Nanobody variants against a bacterial plasmid stabilization protein

Target, a plasmid stabilization protein from bacteria: MDIFNVRMTQAATDDLEDISDKLREQIISDIRSLSINPFPSRSGIKKLKGFKPPLYRLRSGDYRVLYRIENNTVTIMRAIDRKELERIIKRLKL

Starting nanobody (VHH), numbered sequentially rather than by an antibody scheme: QVQLVESGGGMVQPGGSLRLSCAASGFILLLYGMSWVRRAPGKGPEWVSDITAVNDATYYADSVKGRFTISRDNAKNTLYLQMNSLKPEDTALYYCVKINPDPFGPSYSWGQGTQVTVSS

Modelled complex:
């Protein structure tokens, strides 16, 4: 039973198209869990500091799924390697 | 290259059933919202059914609820429309439609369609 609607951005779909079928399957399974509870009530989900609107991160193996929550919608922004996330966060900090 | 190839149309008597298929290539079907849209003779396009990306939430036009079922087989990269209890008013060219997310609003990629004809 899904409480939240999951929506994919083109950037997130592009990210997922570029990886192996096995890794994609794992990440998709973890993304589906966000339809039940997308909040940091458990390990693996964090609210990233310094973002407006709030930006959340789900851990899926070596990958990180970045998403926003608005009303009952979870919008998947990116699904990227942990190292690439570190680079992106550095670029967005002033 | 994105391709959508519909099949499974044909002639059927009222009350009959057909299963439409849409074989997708050039993209991973699971990652996109998909739609069935039909065009009856002399009419504009009519939305039939949606399935959402990843979540597989399904939605139907009132005219087909309870009779039609959208589904997909991600291993075969194929979208389906099971059509039961067919009526003459279901006669149309049925299109498989890929919904492309876009910051300025979604865009759509269409197949060539498969004809469904319901007549006695």
């Amino acid at each position: 039973m899904d409480i939240f609607n999951v929506r994919m951005t083109q950037a997130a779909t592009d990210d997922l198209e570029d990886i192996s079928d096995k890794l994609r399957e794992q990440i998709i399974s973890d993304i589906r869990s966000l339809s039940i509870n997308p909040f940091p009530s458990r390990s693996g989900i964090k609210k990233l500091k310094g973002f407006k609107p709030p930006l959340y991160r789900l851990r899926s193996g070596d990958y990180r799924v970045l998403y926003r929550i608005e009303n009952n919608t979870v919008t998947i922004m990116r699904a990227i390697d942990r190292k690439e996330l570190e680079r992106i966060i550095k670029r967005l900090k002033l | 290259q994105v391709q959508l190839v519909e099949s499974g149309g044909g002639m059927v008597q009222p009350g009959g059933s057909l299963r439409l298929s849409c074989a997708a290539s050039g993209f991973i079907l699971l990652l996109y919202g998909m739609s069935w849209v039909r065009r009856a003779p002399g009419k504009g396009p009519e939305w039939v059914s949606d399935i959402t990306a990843v979540n597989d939430a399904t939605y139907y036009a009132d005219s087909v609820k309870g009779r039609f079922t959208i589904s997909r087989d991600n291993a075969k990269n194929t979208l389906y429309l099971q059509m039961n209890s067919l009526k003459p008013e279901d006669t149309a060219l049925y299109y498989c439609v890929k919904i492309n997310p876009d910051p300025f609003g979604p865009s759509y990629s269409w197949g060539q369609g498969t004809q469904v004809t319901v007549s006695s």

All structures and binding outcomes here are computed predictions, and none comes from an experiment.

The first variant changes V to L at position 54, in the binder's CDR2. V54 rests against target M8 and I28, and its backbone hydrogen bonds to target R32. Computed binding goes down, so the starting design remains the parent sequence. The leucine variant has no reliable modelled pose, possibly because the longer side chain crowds this hydrophobic patch.

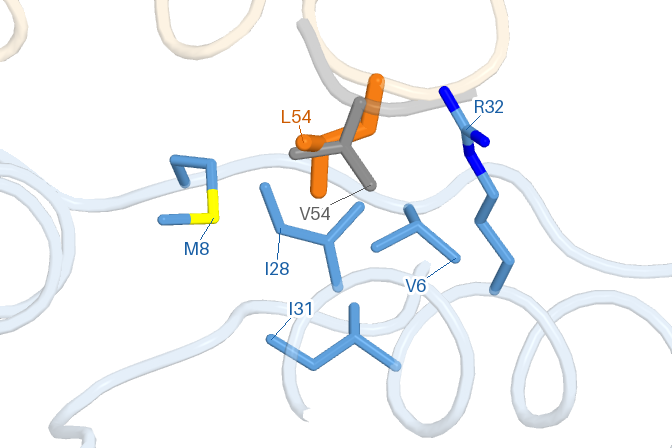
V to L at position 54, with the old side chain in gray, the new one in orange, and target V6, M8, I28, I31 and R32 in blue. Here and below, any dashes link polar atoms that lie close in one sampled model; the text follows the consensus of the predictions, so the two can differ.

In CDR1, Y to Q at position 32 replaces a tyrosine that lies against target E17 and hydrogen bonds to both Q10 and E17. Predicted affinity is lower, and Y32 stays. The complex cannot be modelled with confidence. Glutamine can form hydrogen bonds too, but probably lacks the reach and packing surface needed here.

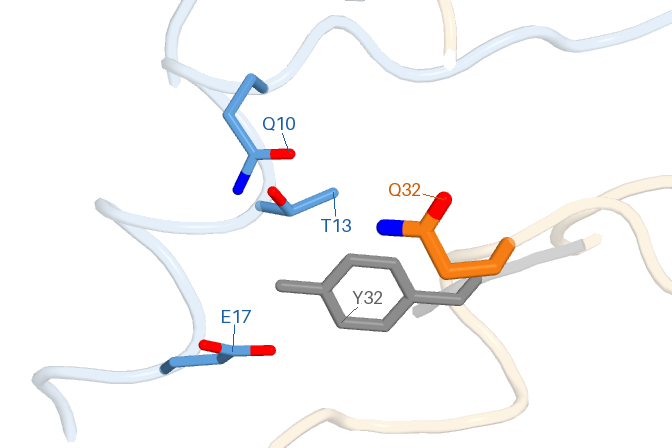
Y to Q at position 32, beside target Q10, T13 and E17.

F to K at position 27 alters a CDR1 residue that only grazes target E17. The variant ranks better and becomes the parent sequence. K27 makes equally little contact with E17, and binder Y32 loses its hydrogen bond to target Q10, so the contacts do not explain the gain. A positive charge near the glutamate may help, as may removing a hydrophobic ring that the target hardly covers.

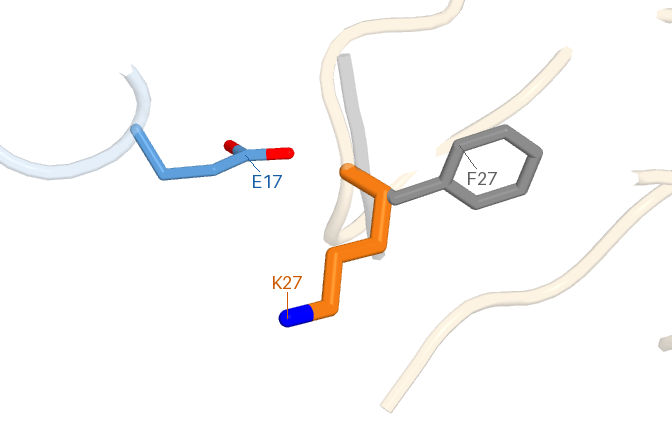
F to K at position 27, near target E17.

L to R at position 31 puts a charge in place of a CDR1 leucine that sits against target T13, L16 and E17. The predicted loss is large, and L31 is kept. No dependable pose emerges. Arginine is probably too long and too costly to bury on this part of the target helix, even with a glutamate close by.

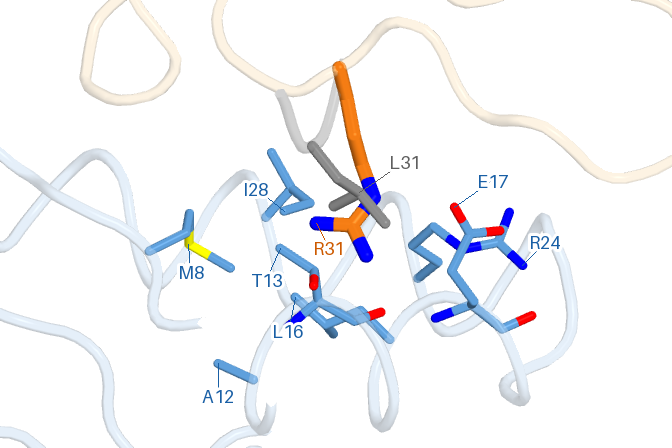
L to R at position 31, laid onto the parent's pose, with target residues including T13, L16, E17 and R24.

The next substitution is D to W at position 56, where the CDR2 aspartate just brushes target R32. Computed binding goes down sharply, leaving the parent sequence unchanged. The variant's placement is uncertain. A small acidic residue plausibly suits the neighboring arginine, whereas tryptophan removes the charge and adds considerable bulk.

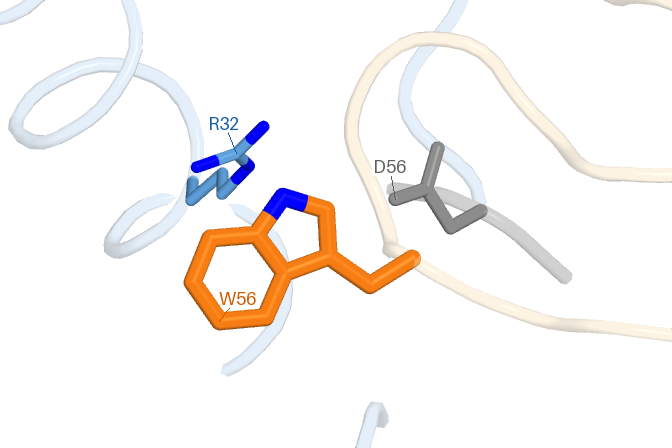
D to W at position 56, next to target R32.

V to L at position 54 is now tried with K27 present. The valine still contacts target M8 and I28 and makes its backbone hydrogen bond to R32. This variant ranks far worse and is dropped. Again there is no trustworthy pose, which suggests that the CDR1 change does nothing to make room for leucine.

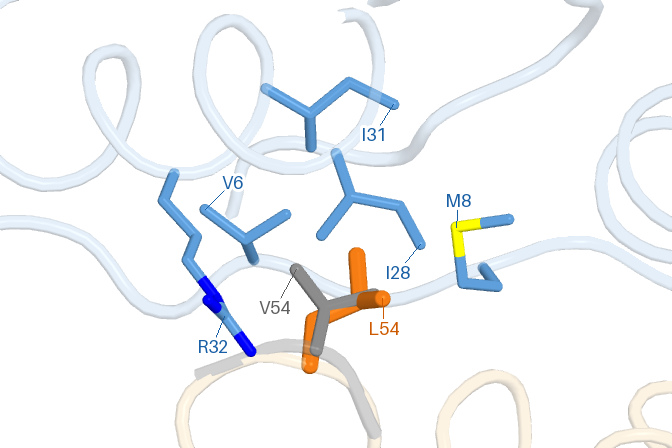
V to L at position 54, among target V6, M8, I28, I31 and R32.

N to T at position 55 changes the adjacent CDR2 residue, which leans on target V6. Predicted affinity is higher, and T55 joins K27 in the parent sequence. Threonine touches the same valine. Its compact, branched side chain carries a methyl group, which may match that nonpolar neighbor better than the asparagine amide does.

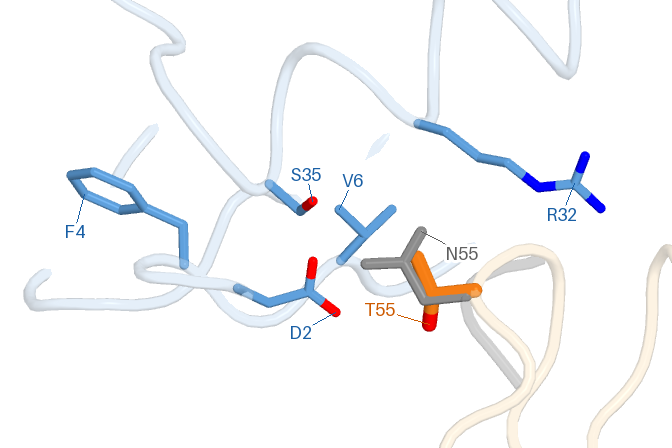
N to T at position 55, with target D2, F4, V6, R32 and S35.

L to F at position 30 enlarges a CDR1 side chain that contacts target I28. The result is a large predicted loss, and the substitution is not kept. F30 still meets target I28. Binder L31 gains contact with that same residue but loses target T13, while binder D56 forms a salt bridge with target R32. The ring may shift the binder into a poorer fit, although the contacts alone do not account for so large a drop.

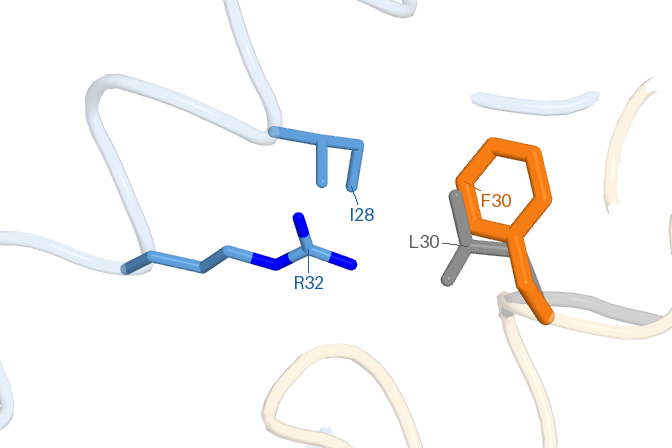
L to F at position 30, beside target I28 and R32.

V to L at position 54 returns, this time next to T55. In the parent, V54 retains its contacts with target M8 and I28 and its backbone bond to R32. Predicted affinity is much lower, so valine stays. The model again settles on no clear pose. The same direction in three backgrounds points to a local problem with leucine's size or shape.

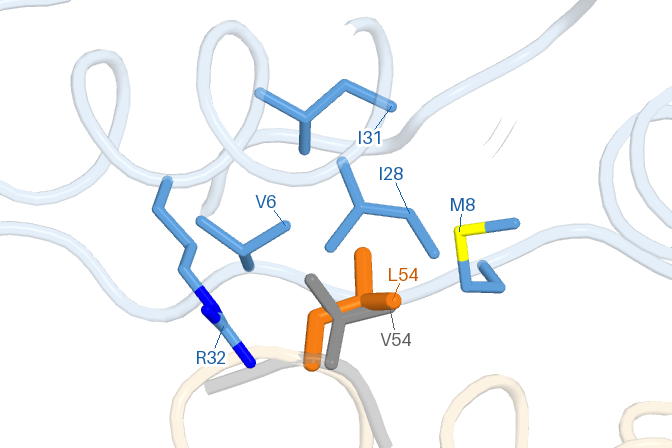
V to L at position 54, surrounded by target V6, M8, I28, I31 and R32.

Y to R at position 32 removes a ring that now rests on target T13 while hydrogen bonding to E17. Computed binding goes down steeply, and the parent keeps Y32. The variant has no reliable bound arrangement. Arginine could in principle pair with E17, but charge apparently cannot stand in for the shape and packing of tyrosine.

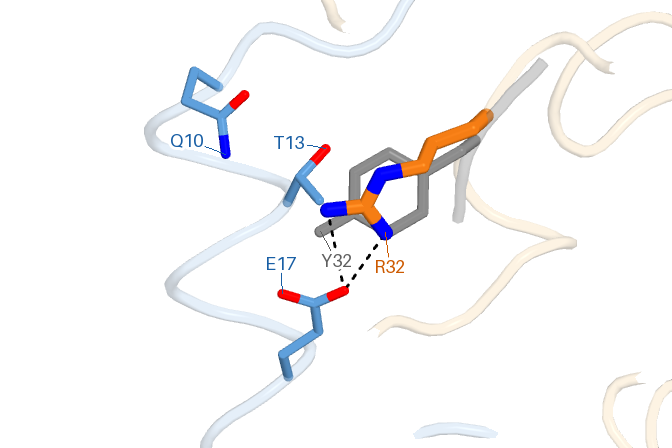
Y to R at position 32, with target Q10, T13 and E17.

With T to Y at position 55, an aromatic side chain replaces the threonine lying against target V6. The variant ranks far worse, and T55 is retained. Its contacts cannot be assigned with confidence. Since asparagine and threonine are both accommodated, tyrosine is probably too large for the space.

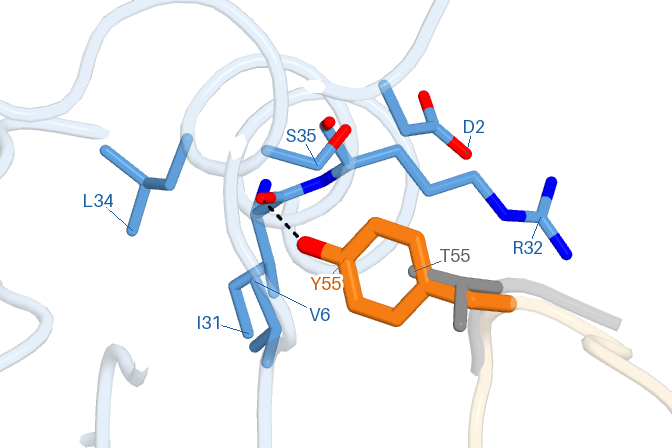
T to Y at position 55, among target D2, V6, I31, R32, L34 and S35.

L to D at position 30 exchanges the leucine touching target I28 for a short acidic residue. A large predicted loss follows, and the variant is set aside. No convincing pose is found. The likely cause is that aspartate gives up the hydrophobic contact and places a charge against a nonpolar side chain.

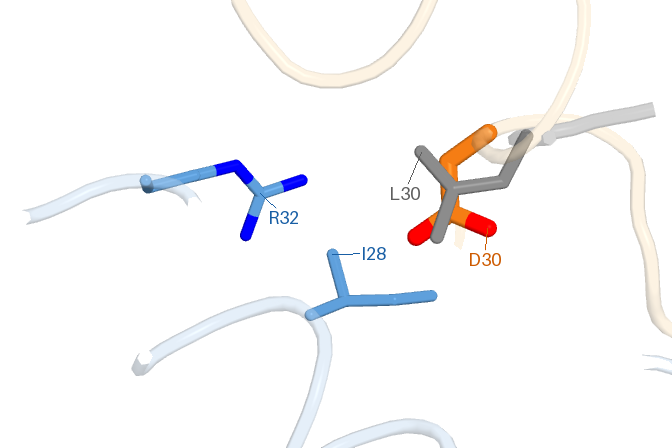
L to D at position 30, near target I28 and R32.

K to N at position 27 shortens and neutralizes the lysine, which in the current parent lies against target E17. Predicted affinity is much lower, so K27 stays. The binding geometry is unresolved, but the result fits the idea that a long, positively charged side chain is useful beside this glutamate.

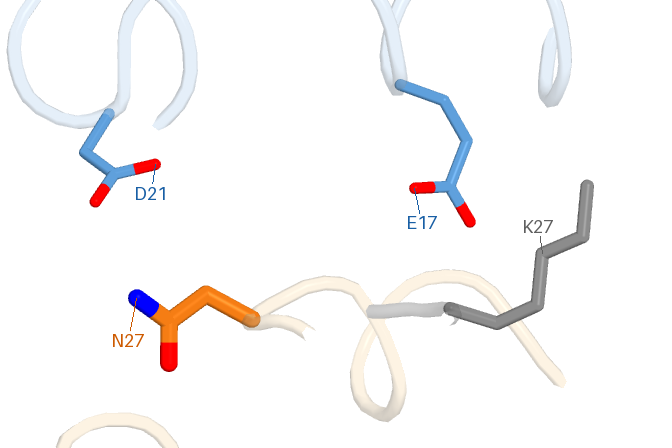
K to N at position 27, laid onto the parent's pose, with target E17 and D21.

V to D at position 54 introduces a carboxylate where valine contacts target M8 and I28 and bonds through its backbone to R32. Computed binding goes down by a wide margin, and the parent is unchanged. The model cannot place this binder reliably. Aspartate is close to valine in size, so the penalty probably comes from burying a charge. Taken with the leucine variants, this suggests a site that needs a residue both small and nonpolar.

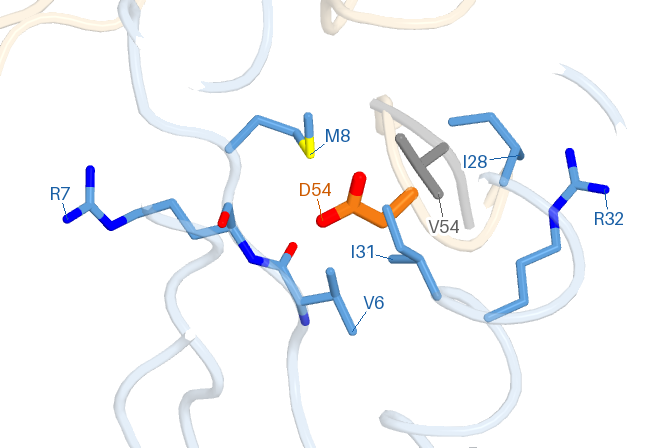
V to D at position 54, laid onto the parent's pose, with target V6, R7, M8, I28, I31 and R32.

L to I at position 30 swaps the leucine on target I28 for its isomer. This gives a predicted gain, and I30 enters the parent sequence. It keeps the contact with target I28, which binder L31 now also reaches, while binder V54 trades target I28 for target I31. Branching closer to the backbone may let these hydrophobic residues settle together more snugly, without the bulk of phenylalanine or the charge of aspartate.

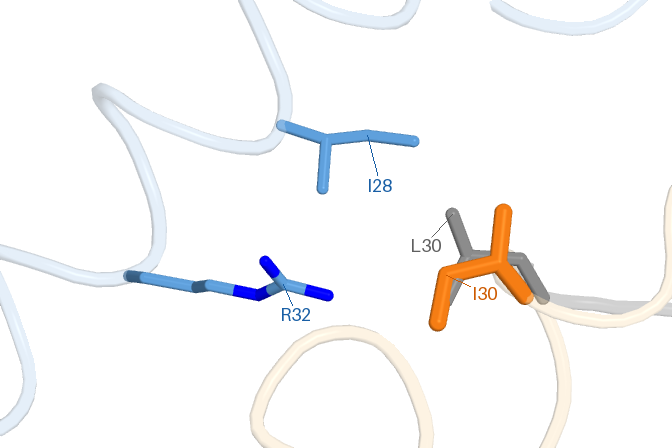
L to I at position 30, beside target I28 and R32.

Y to H at position 32 puts a smaller ring where tyrosine touches target T13 and hydrogen bonds to E17. The variant ranks far worse and is not carried forward. H32 preserves both interactions, but P101 in the binder's CDR3 loses contact with target T9. Histidine may have to pull the loops out of position to reach the same partners. As with glutamine and arginine, hydrogen bonding ability alone seems insufficient.

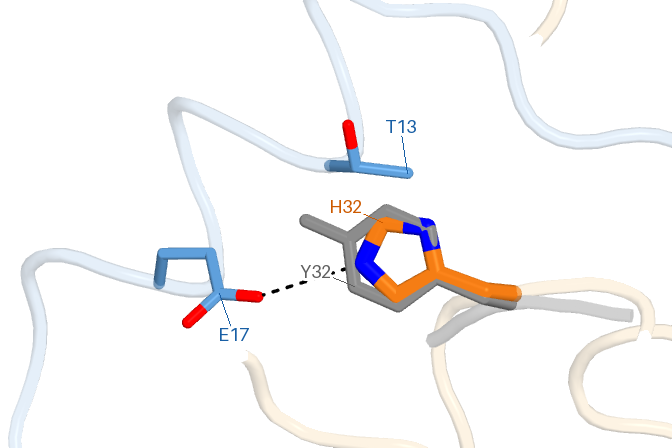
Y to H at position 32, with target T13 and E17.

In CDR3, D to G at position 102 removes a side chain that has no consistent contact with the target. Computed binding goes up, and the variant becomes the parent sequence. G102 only skims target Q10, so direct contact explains little. Glycine may let the loop bend more easily after P101, or losing the negative charge may itself be favorable.

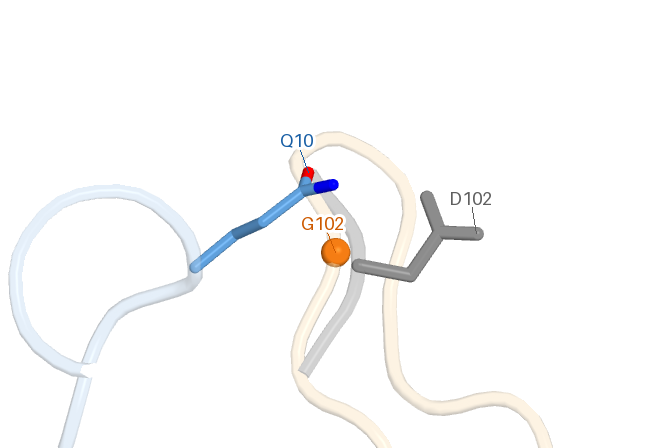
D to G at position 102, near target Q10.

P to K at position 103 replaces a CDR3 proline that makes only marginal contact with target Q10. Predicted affinity is essentially unchanged, and the parent keeps P103. The lysine finds no lasting partner on the target, which suggests that neither side chain contributes much to the interface.

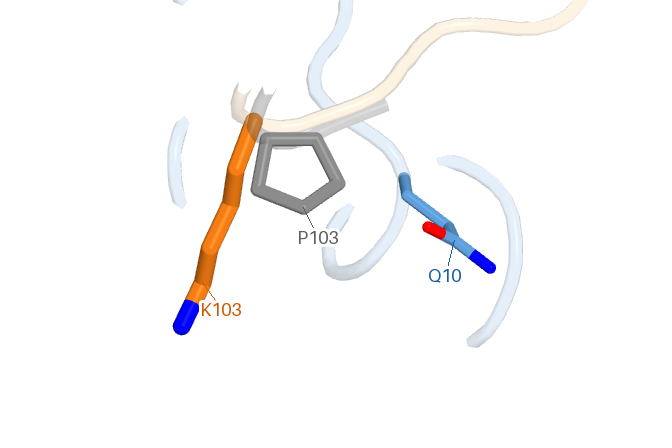
P to K at position 103, near target Q10.

K to N at position 27 is tried again with I30 and G102 present, the lysine still resting against target E17. The variant ranks worse, and K27 is retained. This time there is a modelled pose, in which N27 hydrogen bonds to E17. That neutral bond is apparently worth less than the charge and length of lysine.

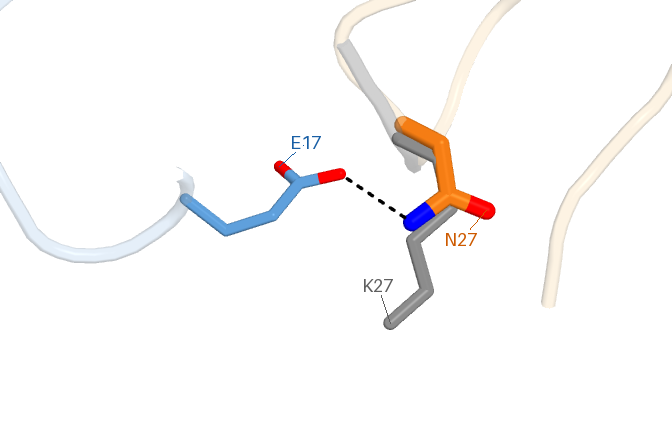
K to N at position 27, beside target E17.

The best design overall carries four substitutions: F to K at position 27, L to I at position 30, N to T at position 55 and D to G at position 102. It ranks far better than the starting design, and its interface is predicted with confidence.

Its sequence is: QVQLVESGGGMVQPGGSLRLSCAASGKILILYGMSWVRRAPGKGPEWVSDITAVTDATYYADSVKGRFTISRDNAKNTLYLQMNSLKPEDTALYYCVKINPGPFGPSYSWGQGTQVTVSS

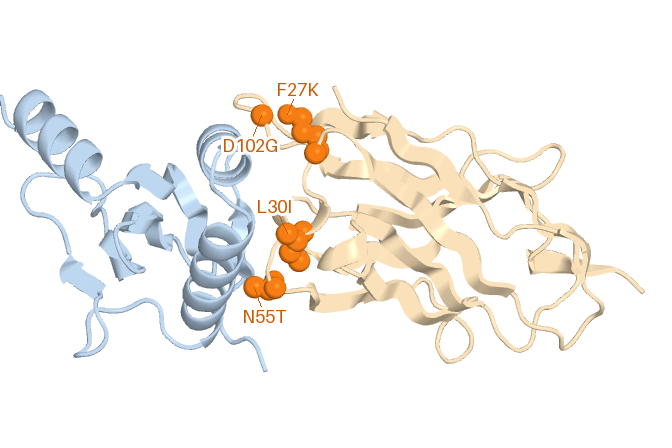
The whole final complex, with the target in pale blue, the binder in pale orange and the side chains that differ from the start as orange spheres.

The predictions favor a binder that meets this target mainly through CDR1 and CDR2, with closely fitted aliphatic side chains at the center. Binder I30 sits on target I28, and binder L31 contacts target L16, E17, R24 and I28. Binder V54 lies against target M8 and I31, with a backbone hydrogen bond to target R32, and binder T55 covers target V6. Among the residues tried, the preferences are isoleucine at 30, leucine at 31, valine at 54 and threonine at 55.

Around that center, the predictions favor partners for two charged target residues. Target E17 is met by the binder's K27, by a backbone hydrogen bond from binder I28, which also touches target R24, and by a hydrogen bond from Y32, which also rests on target T13. Target R32 forms a salt bridge with binder D56. This argues for a positive residue at 27, tyrosine at 32 and a small acidic residue at 56. In CDR3, P101 contacts target T9 and Q10, glycine is preferred to aspartate at 102, and proline and lysine do about equally well at 103.

The changes to avoid, by these predictions, are charges at binder positions 30, 31 and 54, larger side chains at 30, 54, 55 and 56, and the loss of K27 or Y32. A new hydrogen bond or salt bridge is no guarantee of higher predicted affinity, and appears unable to make up for a poorer fit in the hydrophobic center.